Q: The target is an Activator of Hsp90 ATPase 1 family protein from Actinomycetes.

Target sequence: MTTVRHRLTGSIEVALPPAQAFRLFTPRGEQDWVDGWVPHFPDNPDDDTQPGTVFETNAHGEHTVWVVLDREPGRAISYARTTVGNRAGTVAVLLREAPGGSTVTVSYDLTALSESGRAELDAFAAGYPAFLKSWHDTIRAKITGPQPDNPNIAA

Starting minibinder: GLFDYEFETDDPELLELMNAFAEYLDEEYKKGEFSKEEVEQMLEQIKKIKDVATLELAFDFVKNYKDNKWH

Computed backbone of the complex, before any changes:
């Protein structure tokens, strides 16, 4: 068996300073911009970024179990994740200050667990720059769209 | 050229799709949608894909990235 593993990294610019942008990449904060993202926490924690926190998602017909690995508030957060029978690995997000807000480096390290997972992962790897552009465009739209009750984002 | 791609495959359907995908990326680069480095990264991965179905998934994913459902 040839295990297909892809290590993918790239960066996007986010028009918020790191302390504000960090929330966008937390389990609950991704609800603001990731379509179909509804994290379920068996333990219902107050702090959804504490290392060891477990949550589940069922977006787009895929059941995925996530574990927060590490976090440095305003600077970094990382996860282990598995979509059973399809793929498993880690996702890491690193934020640094940049003139327009933040440079956010996103790294996926995934191993396919089935032939269909291998095909999907190969496709993901081939389109990784486009995947990150979708994150950039979606986040930008949320930051610059109507913001009726959150003036701190605009500041 | 900028994207000097020659795909090595005996499968004419795969080759045709690879060339279509590469032409699409060249056009997107000219529009400023992707950088030179981004297109080169995508082309390098495309060269490794061995079957039409997988390449179609990749091409559809890139063409429709604004509707991304993958996470």
């Amino acid at each position: 068996m040839t295990t297909v593993r892809h290590r993918l990294t790239g960066s996007i610019e986010v028009a918020l300073p790191p302390a504000q942008a960090f929330r966008l990449f937390t389990p609950r904060g991704e609800q603001d911009w990731v379509d179909g993202w509804v994290p379920h926490f068996p333990d219902n924690p107050d702090d959804d970024t504490q290392p060891g926190t477990v949550f589940e998602t069922n977006a787009h017909g895929e059941h995925t179990v996530w574990v927060v690995l590490d976090r440095e508030p305003g600077r970094a957060i990382s996860y282990a994740r598995t979509t059973v029978g399809n793929r498993a690995g880690t996702v890491a997000v690193l934020l640094r200050e940049a003139p327009g807000g933040s440079t956010v480096t996103v790294s996926y390290d995934l191993t396919a667990l089935s032939e269909s997972g291998r095909a999907e992962l190969d496709a993901f790897a081939a389109g990784y720059p486009a995947f990150l552009k979708s994150w950039h465009d979606t986040i930008r739209a949320k930051i610059t769209g109507p913001q009726p009750d959150n003036p701190n984002i605009a500041a | 050229g900028l994207f000097d791609y020659e795909f090595e495959t005996d499968d004419p359907e795969l080759l045709e799709l690879m060339n279509a995908f590469a032409e699409y990326l060249d056009e997107e680069y000219k529009k400023g949608e992707f950088s030179k480095e981004e297109v080169e990264q995508m082309l390098e991965q495309i060269k490794k894909i061995k079957d039409v179905a997988t390449l179609e998934l990749a091409f559809d994913f890139v063409k429709n990235y604004k509707d991304n459902k993958w996470h």

All structures and binding outcomes here are computed predictions, not measurements.

What happens to the binder with T54F in helix 3 and N68Y in its C-terminal tail?

A: The modelled interface deteriorates sharply. T54 rests against the target's A119, while N68 touches its F131 and hydrogen-bonds to its S134. With both replaced by aromatics, no reliable bound arrangement emerges. Crowding is plausible, but either swap could be responsible.

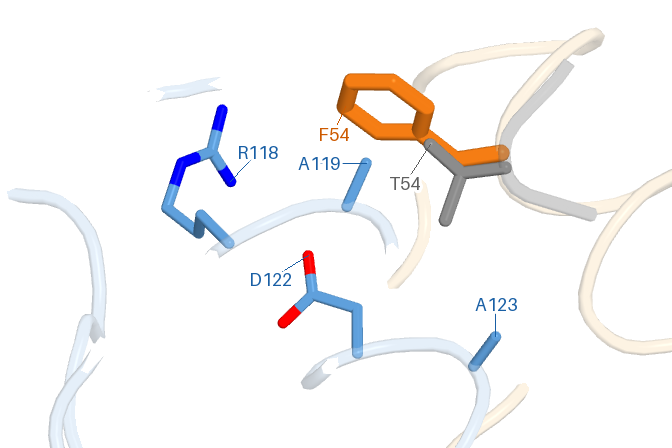
T54F near the target's R118, A119, D122 and A123, with the old side chain gray, the new one orange and target residues blue. In every panel, a dashed line is a polar contact in that particular model; the description keeps to bonds found in a majority of the models.

Q: What about I49V, in the loop before helix 3?

A: Predicted binding is reduced. I49 only grazes the target's D122 and A126, and the shorter valine makes no lasting contact. Binder residues M42 and T54 gain contacts, so the interface changes do not readily explain the setback.

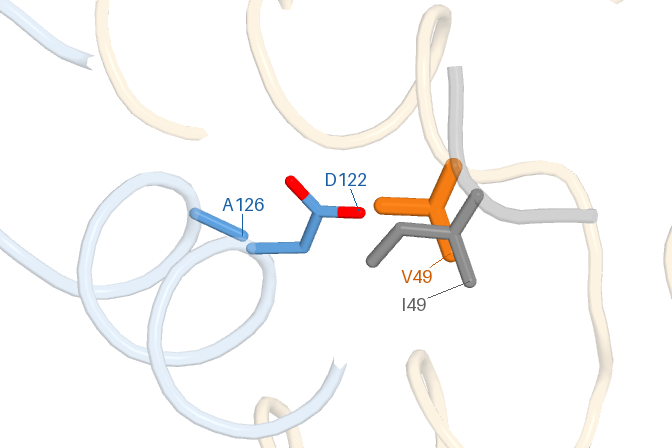
I49V beside the target's D122 and A126.

Q: And H71V, at the binder's C-terminus?

A: Predicted binding is essentially unchanged. H71 hydrogen-bonds to the target's E30 and R81 and nestles among V34, W37, W66 and W135, whereas valine merely brushes F131. Losing so much at no clear cost suggests that histidine is dispensable here.

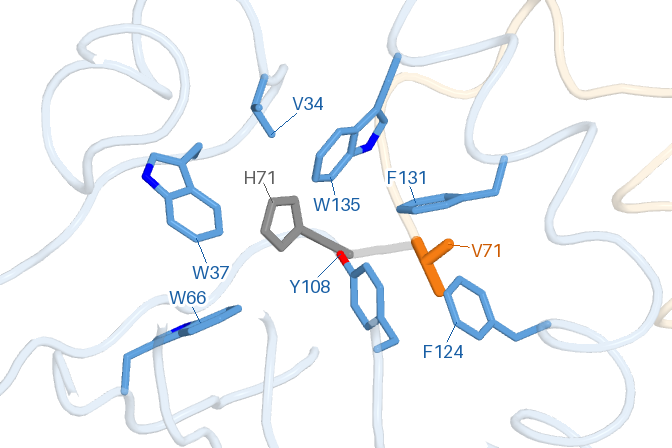
H71V among target residues including V34, W37, W66, F131 and W135.

Q: How does G1S at the N-terminus fare with Q45N in helix 2?

A: The pair is predicted to stabilize the complex and becomes the incumbent. Neither residue at position 1 holds onto the target. Q45 lies against the target's A125 and A126, and the shorter asparagine hydrogen-bonds to their backbone, a useful way to engage residues without polar side chains. That probably helps, though the swaps are not separated.

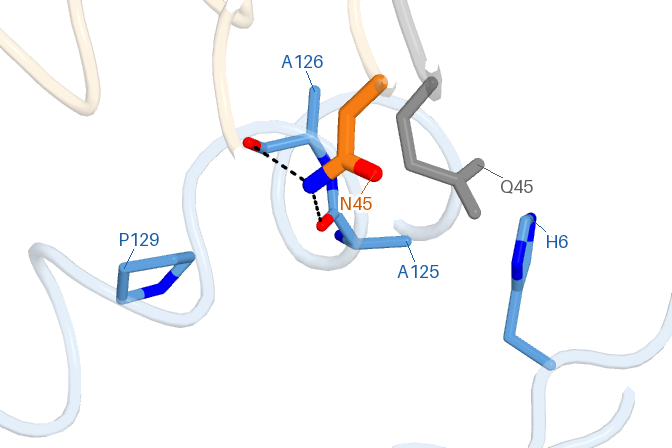
Q45N near the target's A125, A126 and P129.

Q: Next, A58L in helix 3 with Y65A in the tail?

A: This comes out far behind in the prediction. A58 sits against the target's A123, and Y65 covers its A130, K133 and S134. The variant has no dependable placement. Leucine may crowd a close fit, while alanine gives up the ring's surface; their effects cannot be told apart here.

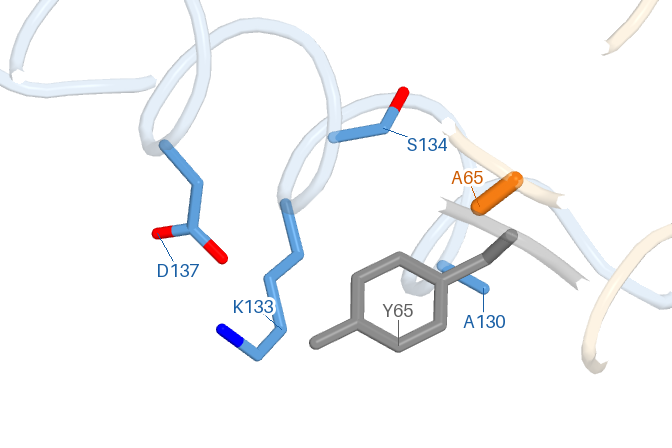
Y65A beside the target's A130, K133, S134 and D137.

Q: And A58Q with F61L, both in helix 3?

A: Predicted binding is greatly reduced, again without a credible docked structure. Glutamine brings polar bulk to the spot facing the target's A123, and leucine removes a ring that lies on its F124, G127 and F131. Either could disturb the seating of the helix.

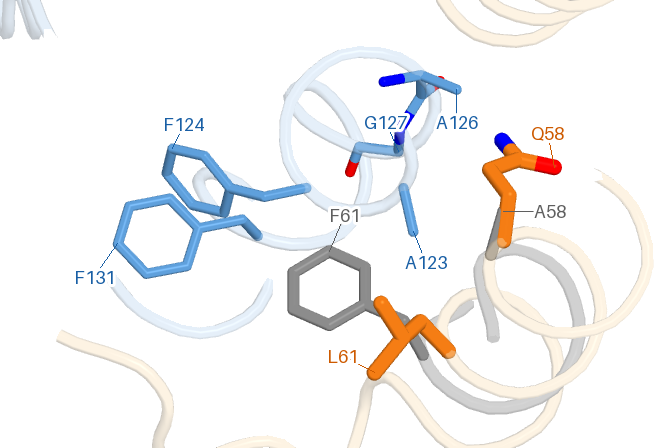
A58Q and F61L facing the target's A123, F124, G127 and F131.

Q: What does E33F do, in the loop before helix 2?

A: The modelled interface deteriorates. E33 leans on the target's K133 and hydrogen-bonds to it through the backbone, but also lies near the like-charged D137. Phenylalanine removes that repulsion and keeps the bond, yet loses the packing. A greasy ring may be poorly suited to this charged edge.

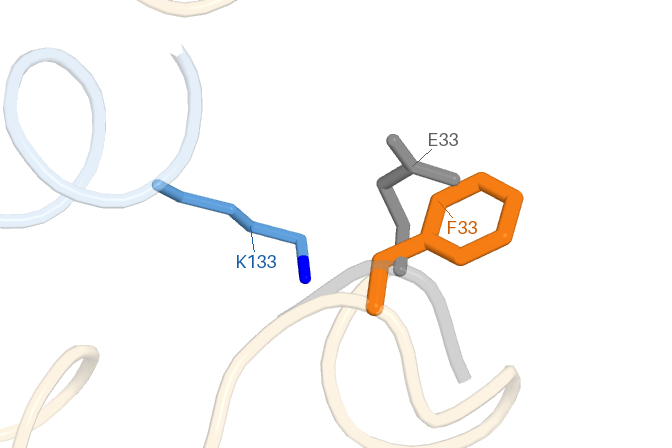
E33F next to the target's K133.

Q: Suppose S1G restores the original N-terminus, alongside L57K in helix 3?

A: The pair is predicted to destabilize the complex. Position 1 still makes no lasting contact. L57 rests on the target's A119, whereas lysine only skims A119 and A123. The binder also loses N45's bond to target A126 and F61's contact with F124. A charge on this nonpolar patch is the likelier cause, though it is not isolated.

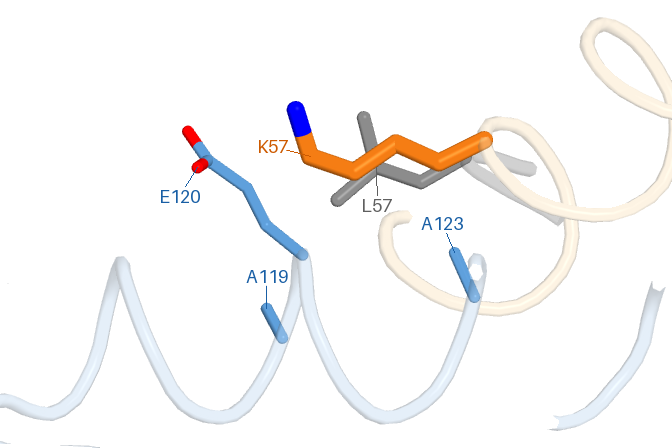
L57K near the target's A119, E120 and A123.

Q: And L57M alone?

A: It comes out behind in the prediction. Methionine reaches beyond the target's A119 to E120 and A123, but the binder's N45 again loses its bond to A126. Longer, more flexible side chains at 57 may shift the binder, so wider contact need not mean a better fit.

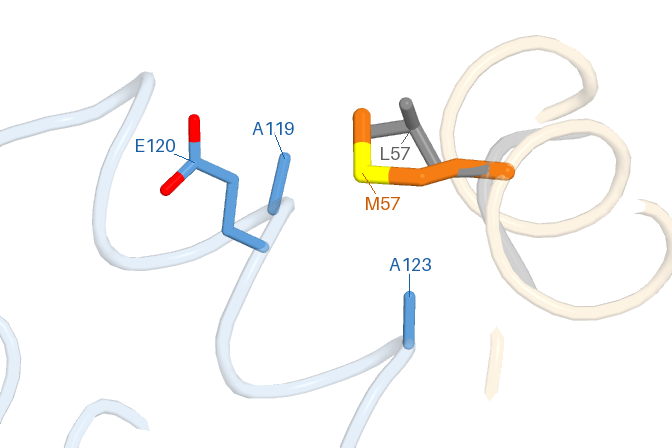
L57M against the target's A119, E120 and A123.

Q: How about Y65Q in the tail?

A: Predicted binding holds about level. Glutamine keeps the backbone hydrogen bond and contact with the target's S134 while giving up A130 and K133. Elsewhere, the binder's M42, L57 and K69 gain contacts and H71 loses some. The aromatic ring appears unnecessary.

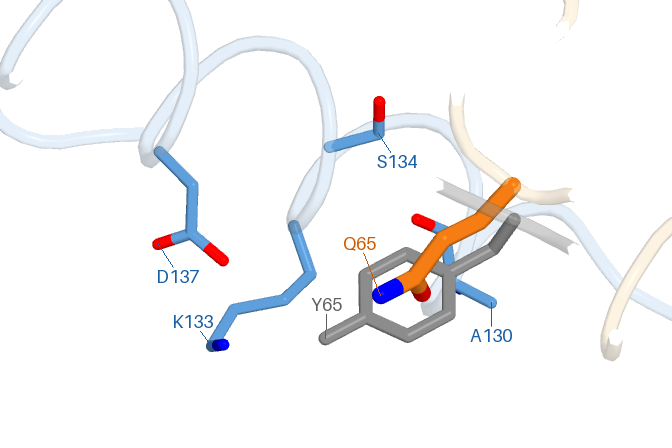
Y65Q beside the target's A130, K133, S134 and D137.

Q: What comes of Q41F in helix 2 together with A58L?

A: The modelled interface deteriorates badly. Q41 touches the target's P129 and A58 its A123, and both replacements extend to A126 as well. However, the binder's N45 loses its backbone bonds to the target, and F61 leaves G127. The added bulk may wedge the helices away from the surface.

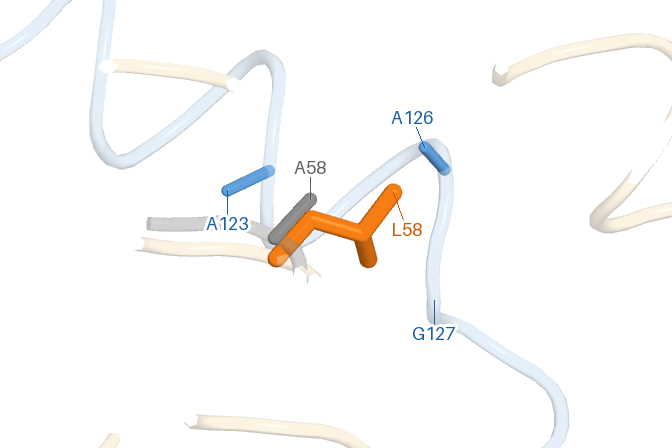
A58L facing the target's A123, A126 and G127.

Q: And Y65P?

A: The modelled interface improves, making this the incumbent. Proline keeps contact with the target's A130 and S134, without the tyrosine's K133 contact or backbone bond. The binder's D67 gains a hydrogen bond to target H60, although H71 loses its bond to E30. Since glutamine brings no gain, proline's rigidity may be what helps, steering the tail as it leaves helix 3.

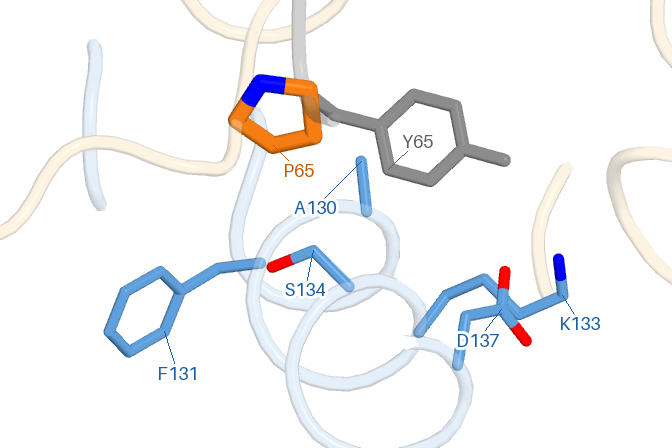
Y65P near the target's A130, F131, K133 and S134.

Q: What about Y24F in helix 1 with E38Q in helix 2?

A: The prediction shows little difference. Position 24 stays off the target, and glutamine lies on the target's P129 just as glutamate does, so that contact seems not to need a charge. The binder's N68 loses a bond to target H60 without evident cost.

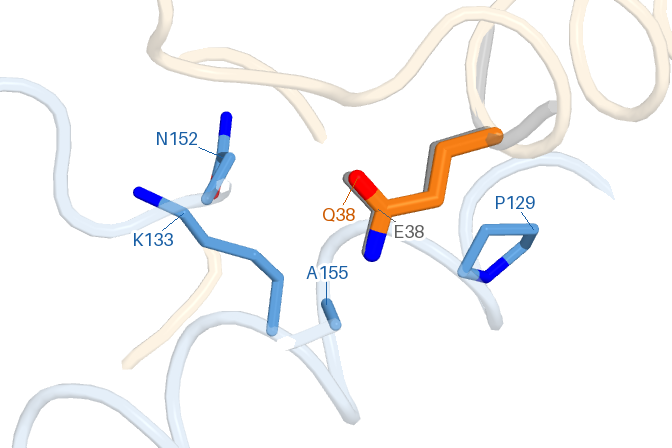
E38Q near the target's P129 and K133.

Q: And A58W by itself?

A: It is predicted to destabilize the complex severely. Alanine's snug contact with the target's A123 gives way to no trustworthy binding arrangement. This step isolates position 58, and together with the leucine and glutamine variants it suggests there is room only for a small side chain.

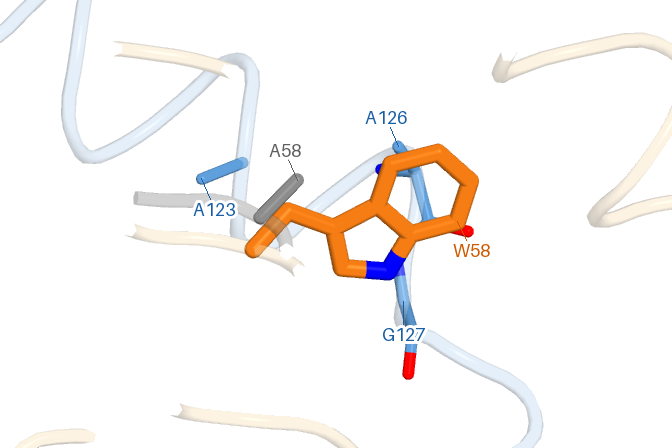
A58W beside the target's A123, A126 and G127.

Q: How do E33R in the loop and Q41Y in helix 2 fare?

A: Predicted binding stays much the same. Arginine drops the backbone bond to the target's K133 and only brushes it and A130. Tyrosine keeps the P129 contact and adds packing and a hydrogen bond at A125. The binder's F34, M42 and N45 each lose an interaction, so gains and losses may cancel.

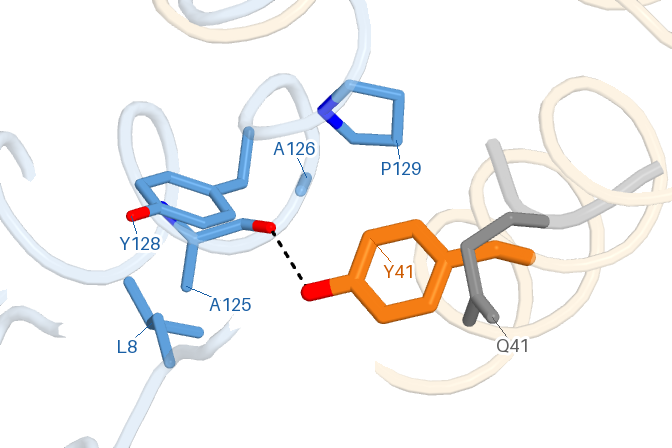
Q41Y near the target's A125, A126 and P129.

Q: And K66R in the tail?

A: It comes out roughly even in the prediction. Lysine makes only glancing contact with the target's D35, S134 and T138, and arginine with the latter two. Keeping the charge at such a peripheral position seems to change little.

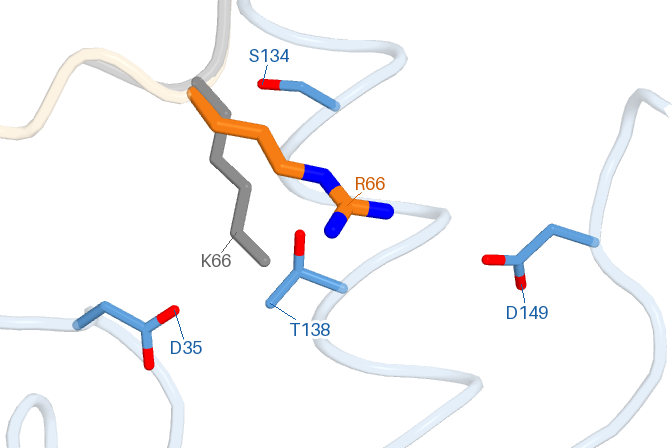
K66R near the target's D35, S134 and T138.

Q: What does F61Y do in helix 3?

A: Predicted binding is about unchanged. Phenylalanine covers the target's F124, G127 and F131, while tyrosine keeps F124 and shifts toward A123. Neighboring binder contacts rearrange, so the site appears to accommodate the hydroxyl without benefiting from it.

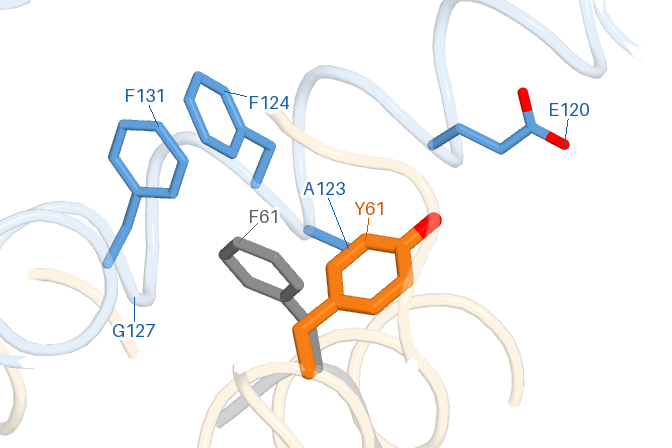
F61Y among the target's A123, F124, G127 and F131.

Q: Next, Q41N with K48Y, both in helix 2?

A: The modelled interface is no better or worse. Asparagine preserves the contact with the target's P129. K48 only skims the target's M1, and tyrosine finds no stable partner, so its ring adds nothing apparent.

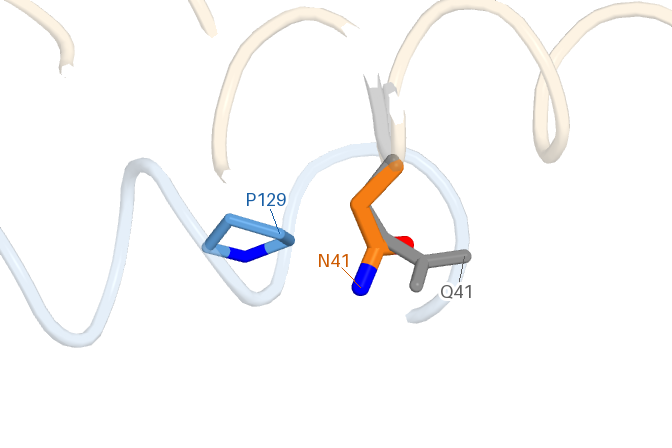
Q41N against the target's P129.

Q: And E33A in the loop with K48H in helix 2?

A: Predicted binding scarcely moves. Alanine keeps the backbone bond to the target's K133 and removes the charge near D137, while histidine loses the faint M1 contact. That repulsion seems to matter little.

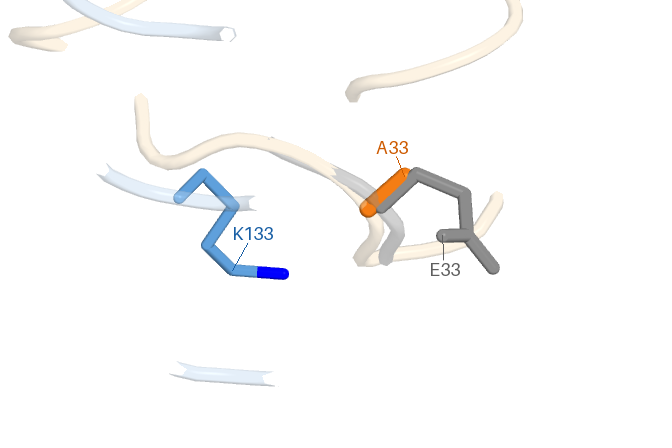
E33A next to the target's K133.

Q: Which design is best overall?

A: The incumbent carrying G1S, Q45N and Y65P. It comes out ahead of the start in the prediction, with a confidently modelled interface.

Its sequence: SLFDYEFETDDPELLELMNAFAEYLDEEYKKGEFSKEEVEQMLENIKKIKDVATLELAFDFVKNPKDNKWH

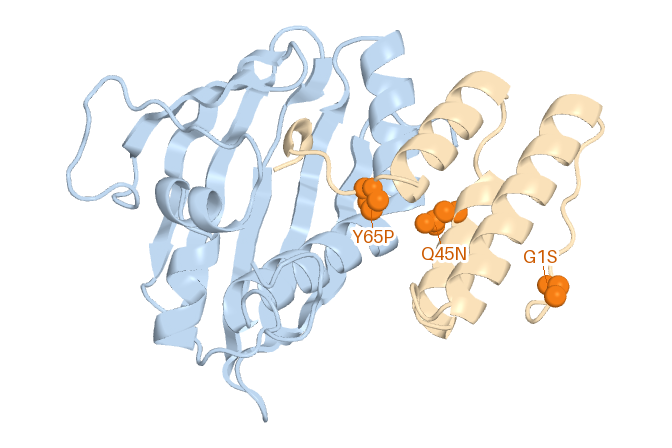
The whole final complex, with the target pale blue, the binder pale orange and side chains that differ from the start as orange spheres.

Q: What does this target want from a binder?

A: The predictions favor a close, largely nonpolar fit along the target's helical surface from A119 to S134. On the binder, that means leucine at 57, a small alanine at 58, phenylalanine or tyrosine at 61, and proline at 65. Asparagine at 45, bonding to the target's A126 backbone, is favored as part of a pair, and isoleucine is preferred to valine at 49.

The binder's F34, M42 and V62 also meet the target around A130, and its tail places K69 by E62 and E120 and W70 among L110, L121, F124 and F131, though none of these positions is varied. Binder positions 38, 41, 48, 66 and 71 tolerate some change.

Above all, the predictions argue against bulk at 58. They also disfavor methionine and probably lysine at 57, phenylalanine at 33, and the combination of aromatics at 54 and 68.